Q: The target is phosphinothricin acetyltransferase from Actinomycetes: MTSLLVRDATSADAQTCAEIYAPYVAGTAASFETDPPTPAEVARRIAVAQQHHAWLVAERDGAVLGYAYGTDWKSRPAYRWTCETSVYVADGRRGGGVGRTLYDALLARLTVRGFRTVIASMTLPNTASARLHEALGFRPVGVLSRVGWKNGRWHDVALLRCSLGPDPAETDDAPPEPS

The starting antibody Fv, numbered sequentially along each chain, is: VH: QVQLTESGPGLVAPSQSLSITCTVSGFSLTRYAVHWVRQPPGKGLEWLVVIFFNGRKYYNSALKSRLSISKDNSKSQVFLKMNSLQTDDTAMYYCARDEPLGYWGQGTTLTVSS VL: DIELTQSPATLSVTPGDSVSLSCRASQSIIDYLHWYQQKSHESPRLLIKYTDELESGIPSRFSGSGSGTDFTLSINSVETEDFGMYFCQQSAQFPSTFGGGTKLEIK

The predicted pose of the binder on its target:
Amino acid sequence: MTSLLVRDATSADAQTCAEIYAPYVAGTAASFETDPPTPAEVARRIAVAQQHHAWLVAERDGAVLGYAYGTDWKSRPAYRWTCETSVYVADGRRGGGVGRTLYDALLARLTVRGFRTVIASMTLPNTASARLHEALGFRPVGVLSRVGWKNGRWHDVALLRCSLGPDPAETDDAPPEPS
Amino acid sequence: QVQLTESGPGLVAPSQSLSITCTVSGFSLTRYAVHWVRQPPGKGLEWLVVIFFNGRKYYNSALKSRLSISKDNSKSQVFLKMNSLQTDDTAMYYCARDEPLGYWGQGTTLTVSS
Amino acid sequence: DIELTQSPATLSVTPGDSVSLSCRASQSIIDYLHWYQQKSHESPRLLIKYTDELESGIPSRFSGSGSGTDFTLSINSVETEDFGMYFCQQSAQFPSTFGGGTKLEIK
């Protein structure tokens, strides 16, 4: 049985990542972007994420089936141990464990880099994403009602949170800076 | 076929420590979280602790100072330890898998008595 | 910690009756509420996940409803094998917690 390979994305993956993402942007409210980004813009986003977080792709038999990445959550310096994560799976490839495999690897990478908290946000309703996040240890923080206007109506956004790294009760020291 | 099987000492004196093992088959501990839940005789269910695929742990607030959990992925085993046992720790102890708990072991009885 | 209050504590019915069991959370748990059945001398068995999703292999006479803080397990036309304990569980935040249970017994 051919297994998924999870690896770092490069600029060569930008075209495929843009193609995976575009239907989410154009056809749904799962992304609050309104115009799908170009491959050139996706390449830039990949480079930024690789610098301080990670951008991973999952492939099987040479085909990329999905990707996941981390970004800054908020800009003020006290947030630098917190990041936001996203995962996108190609249409027709959902339900096969691709998203789970990507997230397993992404959370491991962010842990090694020294991040302590991960935030995920999702436009409601989104049962499949909620189940994936719960299985990984995310739990809901709250719902931001009517925070996005897209496709002729208001949308609610759920925020979920997961802890990374050592149990906070195991150390009183300041966390090391993320690398 | 998913199976979870608990094994433990059965009878333990007060103030001593409990060590219970959950042996799993049909799935990998590198992919699934395992929970411990206990049930005192004639009473309800009490969630104790979970260990996730990546080793992250969460504990019952009231018992956190006395509980520890660990696992050995290669042996397909999860270990629950509880210190400073008291008679009210007498219960059936279950391990279970999934979010929510779709697969349960048969449980192992712990009696804390002098 | 989130407290779950189940009511009634005991419900006595005749086979063929339809019943509803209540679970109330001390704060919103959205739809992160699950229902379990436990018969004497057996391990708990998952019935309903995420408020209203029937677990595979569970009879369709079981259903769940609710949201936020108020949740209901319904059994349409109780059968003799349905008698036992029923527990709700929340997984919205750690620590996860169970309700105190409802005993469904034969009248």
């Amino acid at each position: 049985m051919t297994s998924l390979l999870v690896r770092d994305a490069t600029s060569a993956d930008a075209q495929t990542c843009a193609e995976i993402y575009a239907p989410y942007v154009a056809g749904t409210a799962a992304s609050f972007e309104t115009d799908p980004p170009t491959p050139a813009e996706v390449a830039r986003r990949i480079a930024v994420a690789q610098q301080h977080h990670a951008w991973l792709v999952a492939e099987r038999d040479g085909a990329v089936l999905g990707y996941a990445y981390g970004t800054d959550w908020k800009s003020r310096p006290a947030y630098r141990w917190t990041c936001e994560t996203s995962v996108y799976v190609a249409d027709g490839r959902r339900g096969g464990g691709v998203g789970r495999t990507l997230y397993d690897a992404l959370l491991a990478r962010l842990t090694v880099r020294g991040f302590r908290t991960v935030i995920a946000s999702m436009t409601l309703p989104n049962t499949a994403s909620a189940r994936l996040h719960e299985a990984l240890g995310f739990r809901p923080v709250g719902v931001l009602s009517r925070v996005g206007w897209k496709n002729g109506r208001w949308h609610d956004v759920a925020l979920l949170r997961c802890s990374l790294g050592p149990d906070p009760a195991e150390t009183d020291d300041a966390p090391p800076e993320p690398s | 076929q998913v199976q979870l099987t608990e094994s433990g000492p059965g009878l333990v004196a007060p103030s001593q420590s409990l060590s219970i093992t959950c042996t799993v088959s049909g799935f990998s501990l590198t992919r699934y979280a395992v929970h411990w839940v206990r049930q005192p005789p004639g009473k309800g269910l009490e969630w104790l602790v979970v260990i996730f695929f990546n080793g992250r742990k969460y504990y019952n607030s009231a018992l956190k100072s006395r509980l520890s959990i660990s696992k050995d992925n290669s042996k397909s085993q999860v270990f629950l330890k509880m210190n400073s046992l008291q008679t009210d720790d007498t219960a059936m102890y279950y391990c279970a898998r999934d979010e929510p708990l779709g697969y349960w072991g048969q449980g192992t009885t712990l009696t804390v008595s002098s | 910690d989130i407290e779950l209050t189940q009511s009634p504590a005991t419900l006595s019915v005749t086979p063929g009756d339809s019943v509803s069991l209540s679970c109330r959370a001390s704060q919103s748990i959205i739809d992160y509420l699950h229902w379990y059945q436990q018969k004497s001398h057996e391990s708990p068995r998952l019935l309903i996940k995420y408020t209203d999703e029937l677990e595979s292999g569970i009879p369709s006479r079981f259903s769940g409803s609710g949201s936020g803080t108020d949740f209901t397990l319904s059994i349409n036309s109780v059968e003799t094998e349905d008698f036992g304990m029923y527990f709700c569980q929340q997984s919205a935040q750690f620590p996860s917690t169970f309700g105190g249970g409802t005993k469904l017994e034969i009248k």

A: Every structure and binding outcome here is a prediction from a modelled interface, not a measurement.

Q: Light A92, in CDR-L3, rests against the target's P140. For predicted binding, is light A92Q an improvement or a regression?

A: A regression. The mutant cannot be placed on the target with confidence, so its contacts are unknown. Glutamine may be too long for the space beside the proline. The starting design remains the reference.

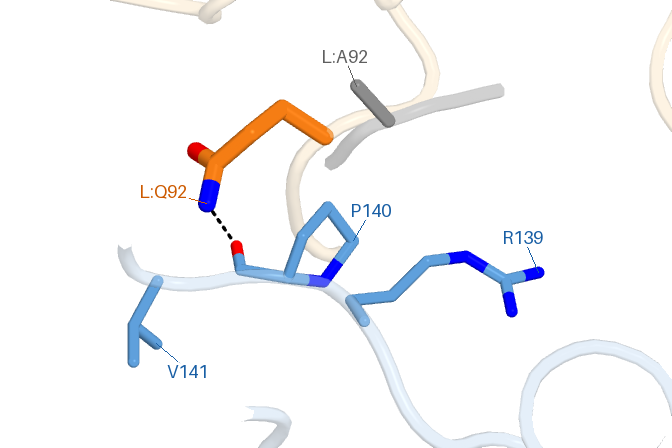
Light A92Q near the target's R139, P140 and V141, with the old side chain gray, the new one orange and target residues blue. Only one of the repeated predictions is pictured each time, with dashes for its possible hydrogen bonds; the text follows the consensus of the predictions, so the two can differ.

Q: Next door, light Q93 only grazes the target's R139. What is the predicted verdict on light Q93K?

A: Unfavourable; binding goes down, and the swap is dropped. Again no reliable complex emerges. Lysine brings a positive charge near an arginine, but there are no contacts to show whether that matters.

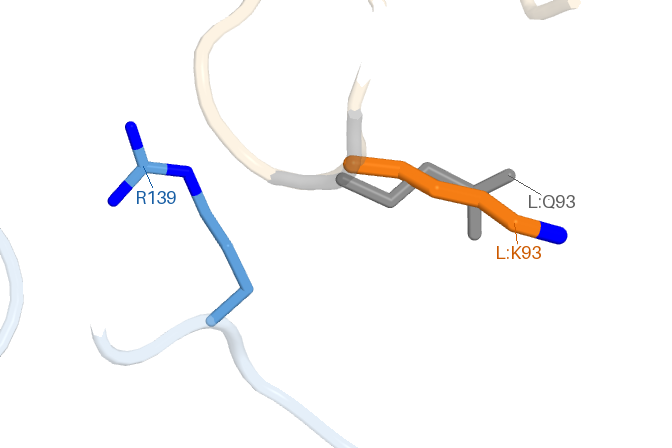
Light Q93K beside the target's R139.

Q: Light Y50, in CDR-L2, lies against the target's helical R131 and E134 and hydrogen-bonds to E134. Is light Y50I expected to favour binding or disfavour it?

A: Disfavour it, so tyrosine stays. The binding arrangement is uncertain, but isoleucine has neither a flat ring to lay against those long side chains nor a hydroxyl for the glutamate, and either loss could hurt.

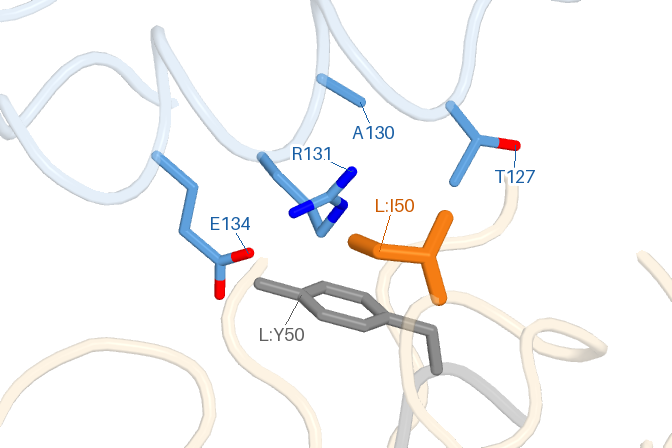
Light Y50I with the target's T127, A130, R131 and E134.

Q: Heavy F53, in CDR-H2, touches the target's D104 and L136. Heavy E99, in CDR-H3, forms a salt bridge with R139 and touches A135, but also presses against the like-charged E134. What consequence does heavy F53Q/E99D have for modelled binding?

A: It becomes stronger, and this mutant is the new reference. Heavy Q53 hydrogen-bonds to D104, while heavy D99 keeps the R139 bridge without crowding E134. Elsewhere, heavy Y32 meets the target's R100 and light A92 eases off P140. A polar partner for D104 and less repulsion from E134 are both plausible reasons, but the swaps come together, so neither can take the credit.

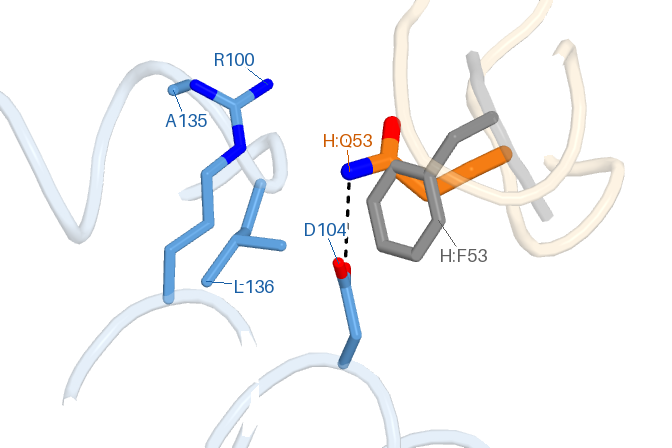
Heavy F53Q with the target's R100, D104, A135 and L136.

Q: Heavy D98, in CDR-H3, makes no lasting contact with the target. Is heavy D98P predicted to improve on the reference or fall behind it?

A: It improves on it and becomes the reference. The proline makes no lasting contact either, yet the interface shifts. Heavy Q53 trades its hydrogen bond to D104 for one to the A135 backbone, heavy R56 gains one to the G165 backbone, and light I30 reaches V143. Heavy D99 loses its R139 bridge. The benefit is probably indirect, perhaps from stiffening the loop or removing a charge.

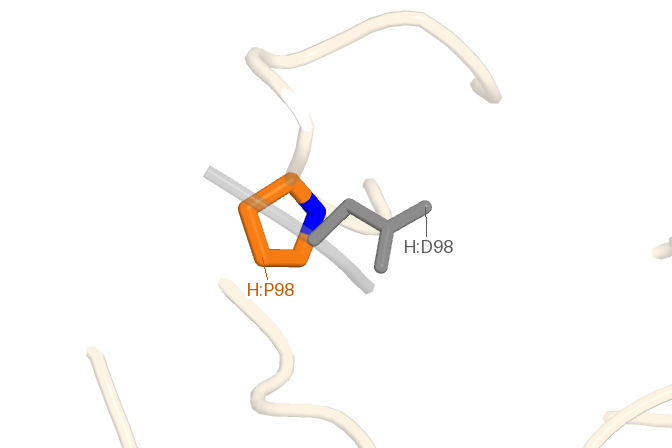
Heavy D98P, with no target residue close enough to be drawn.

Q: In this reference, light E53 in CDR-L2 touches the target's T127. Light S91, in CDR-L3, hydrogen-bonds to E134 and has a backbone hydrogen bond with R139. What verdict do the predictions give light E53Y/S91Y?

A: Very unfavourable; binding goes down sharply, and both swaps are discarded. Light Y53 still touches T127. Light Y91 lies against E134 and R139 and adds a hydrogen bond to R139, but the one to E134 is gone. A bulky ring may fit poorly where serine served that glutamate, although the pairing leaves the blame uncertain.

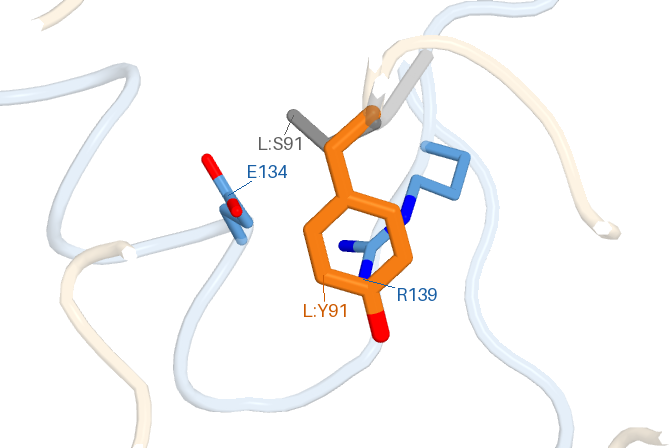
Light S91Y with the target's E134 and R139.

Q: Heavy F52, in CDR-H2, covers the target's L136 and G137. Does heavy F52L favour or disfavour computed binding?

A: Neither, it seems, so phenylalanine stays. Leucine only brushes G137. Meanwhile heavy D99 gains contact with A135, and heavy R31 loses a hydrogen bond to T101. The ring's contact appears to contribute little, or the adjustments make up for its loss.

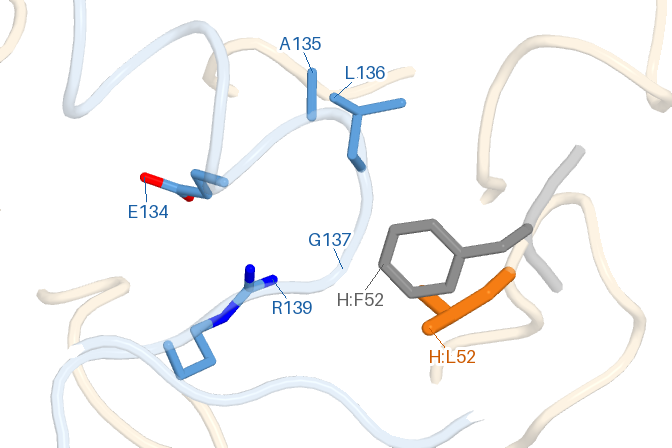
Heavy F52L with the target's E134, A135, L136, G137 and R139.

Q: Light D31, in CDR-L1, makes only glancing contact with the target's T127. What does light D31M do to predicted binding?

A: It becomes much stronger, and this mutant takes over as the reference. Methionine settles against A130 on the target's helix, with M122 and L124 nearby. That rather nonpolar patch probably suits a flexible, hydrophobic side chain better than an aspartate, which is costly to pull away from water without a partner for its charge.

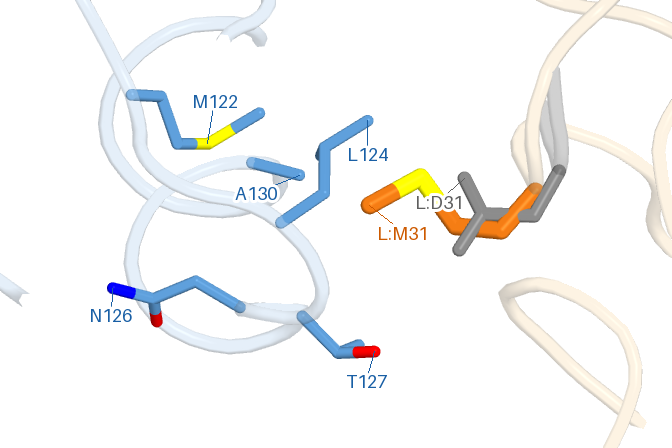
Light D31M with the target's M122, L124, N126, T127 and A130.

Q: Its neighbour, light I30, nestles against the target's L124, P140 and V143. Is light I30L an improvement or a regression in the model?

A: Neither; it performs on par, and isoleucine is kept. Leucine holds P140 and V143 but not L124, and heavy R31 loses its salt bridge with D104. This hydrophobic patch seems to accept either branching pattern.

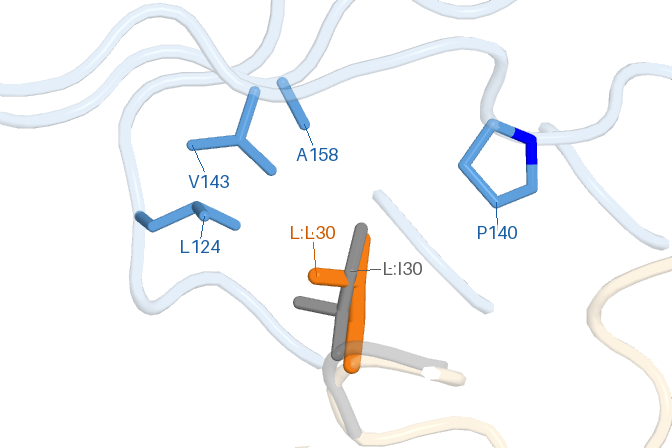
Light I30L with the target's L124, P140, V143 and A158.

Q: Light A92 now only skims the target's R139 and P140. What verdict would you expect for light A92D?

A: Unfavourable; predicted binding goes down, so alanine stays. Aspartate skims the same residues and forms no salt bridge with R139. Light Q93 gains a hydrogen bond to the P140 backbone, without rescuing the mutant. As with glutamine, a larger polar group seems unwelcome here.

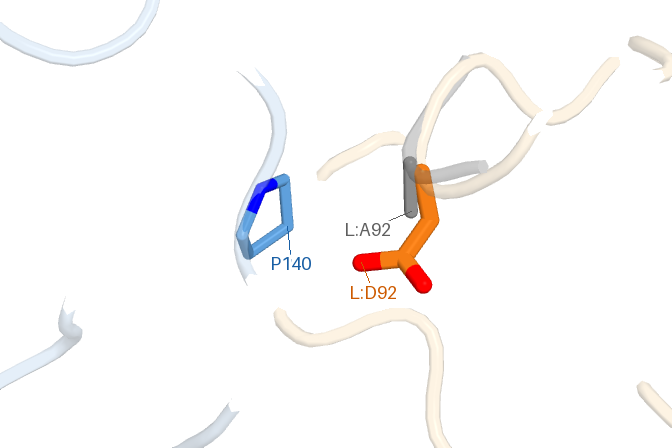
Light A92D beside the target's P140.

Q: In the current reference, light E53 forms a salt bridge with the target's R131. Do the predictions favour or disfavour light E53R?

A: Neither, and the reference is unchanged. Arginine gives up the bridge and leans on T127, while heavy D99 gains a backbone hydrogen bond with R131. Since even reversing the charge is tolerated, the bridge is probably worth little, as is common for ion pairs exposed to water.

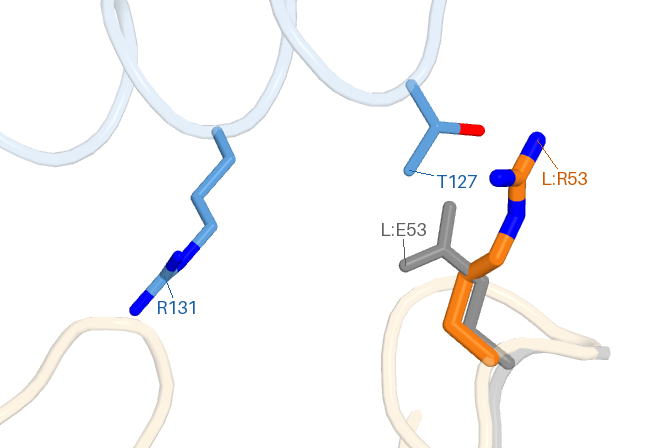
Light E53R with the target's T127 and R131.

Q: Heavy D99 now bridges to the target's R100 and touches A135. Light Y50 lies along T127, R131 and E134, hydrogen-bonding to the last. What is the predicted consequence of heavy D99P/light Y50T?

A: Binding becomes weaker, and neither swap is kept. Heavy P99 touches E134 and A135 but cannot form a salt bridge. Light T50 keeps T127 and hydrogen-bonds to R131, yet no longer reaches E134. Either swap could be responsible, though the earlier isoleucine result also points to a need for the tyrosine.

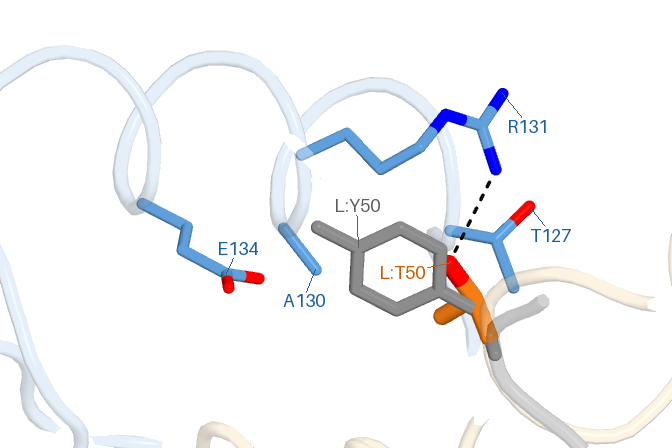
Light Y50T with the target's T127, A130, R131 and E134.

Q: Light A92 is still only just in contact with the target's R139 and P140. Against this newer reference, is light A92Q a predicted improvement or a regression?

A: A regression again, so it is set aside. This time glutamine sits against P140 and hydrogen-bonds to its backbone, but light I30 loses L124 and light M31 loses A130. Making room for it may pull CDR-L1 off its hydrophobic patch. Every replacement tried here is consistent with a preference for something small.

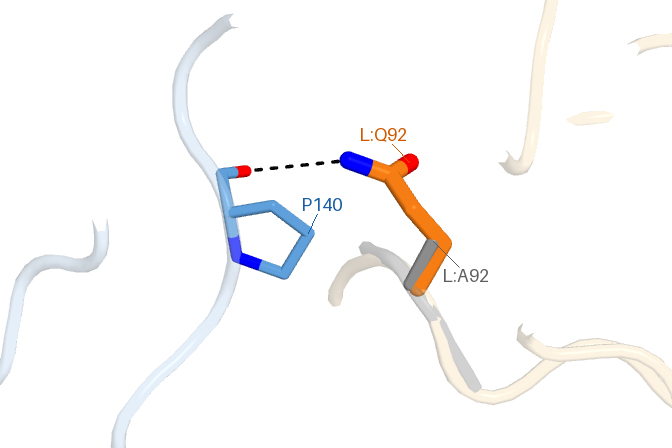
Light A92Q beside the target's P140.

Q: Heavy Y32, in CDR-H1, leans on the target's R100. Light Y32, in CDR-L1, spans A130, E134 and P140. What is the computed verdict on heavy Y32D/light Y32V?

A: Strongly unfavourable; binding drops a long way, and both tyrosines stay. The mutant has no dependable placement on the target. Short side chains probably cannot replace the broad surfaces of these rings, but their separate contributions are unknown.

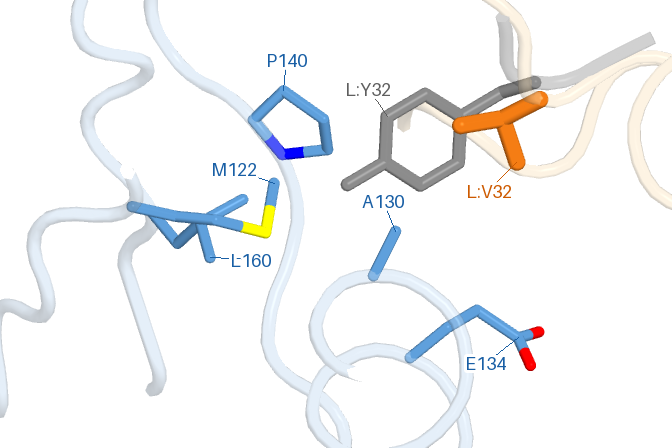
Light Y32V with the target's M122, A130, E134, P140 and L160.

Q: Light Q93 still has only a faint contact with the target's R139. Is light Q93R expected to favour binding or disfavour it?

A: Neither, it seems, so glutamine stays. Arginine makes no persistent contact with the target. Positive charge alone is therefore a poor explanation for the lysine result, which came in a different background and remains unexplained.

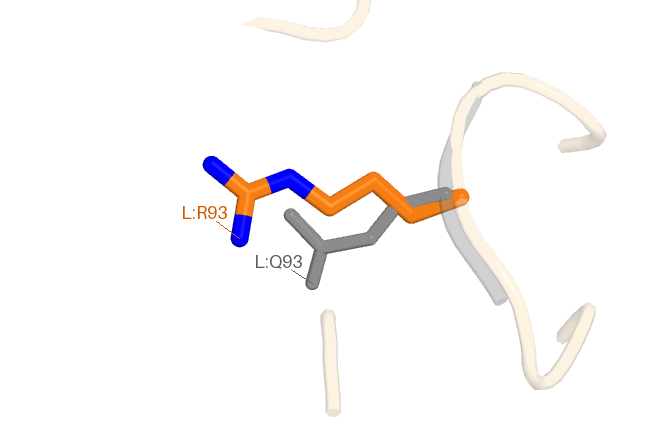
Light Q93R, with no target residue close enough to be drawn.

Q: Which design is best overall?

A: The one carrying heavy F53Q/D98P/E99D and light D31M. It is predicted to bind far better than the start, with a confidently modelled interface. Its sequence is: VH: QVQLTESGPGLVAPSQSLSITCTVSGFSLTRYAVHWVRQPPGKGLEWLVVIFQNGRKYYNSALKSRLSISKDNSKSQVFLKMNSLQTDDTAMYYCARPDPLGYWGQGTTLTVSS VL: DIELTQSPATLSVTPGDSVSLSCRASQSIIMYLHWYQQKSHESPRLLIKYTDELESGIPSRFSGSGSGTDFTLSINSVETEDFGMYFCQQSAQFPSTFGGGTKLEIK

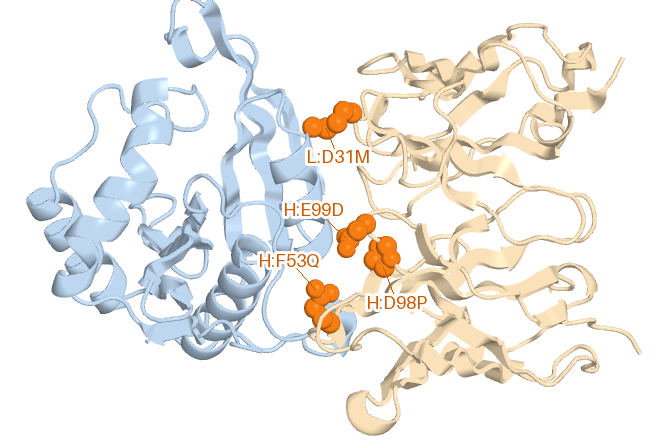
The whole final complex, with the target pale blue, the binder pale orange and side chains that differ from the start as orange spheres.

Q: What does this target want from a binder?

A: The predictions favour a light chain that grips the helix around the target's A130 and E134 and the neighbouring strands. Light M31 supplies a hydrophobic side chain for A130, the clearest single gain, and isoleucine or leucine at light 30 covers P140 and V143. Light Y32 and Y50 lay rings against the helix, light Y50 and S91 hydrogen-bond to E134, and light F94 rests on R139.

On the heavy chain, the favoured design pairs R31 with the target's D104, sets Y32 and D99 against R100, and uses Q53 and R56 to hydrogen-bond to the target's backbone, at A135 and from L164 to P166 respectively. Not all of these are tested individually. Proline is favoured at heavy 98 despite making no steady contact, while heavy 52 and light 53 tolerate some change.

The predictions argue against aspartate at light 31, larger polar residues at light 92 and shrinking light Y50. On the evidence of paired swaps only, they also discourage bulk at light 91, a long acid crowding the target's E134, and losing both Y32 rings. A new hydrogen bond is no guarantee of a gain if existing contacts are lost with it.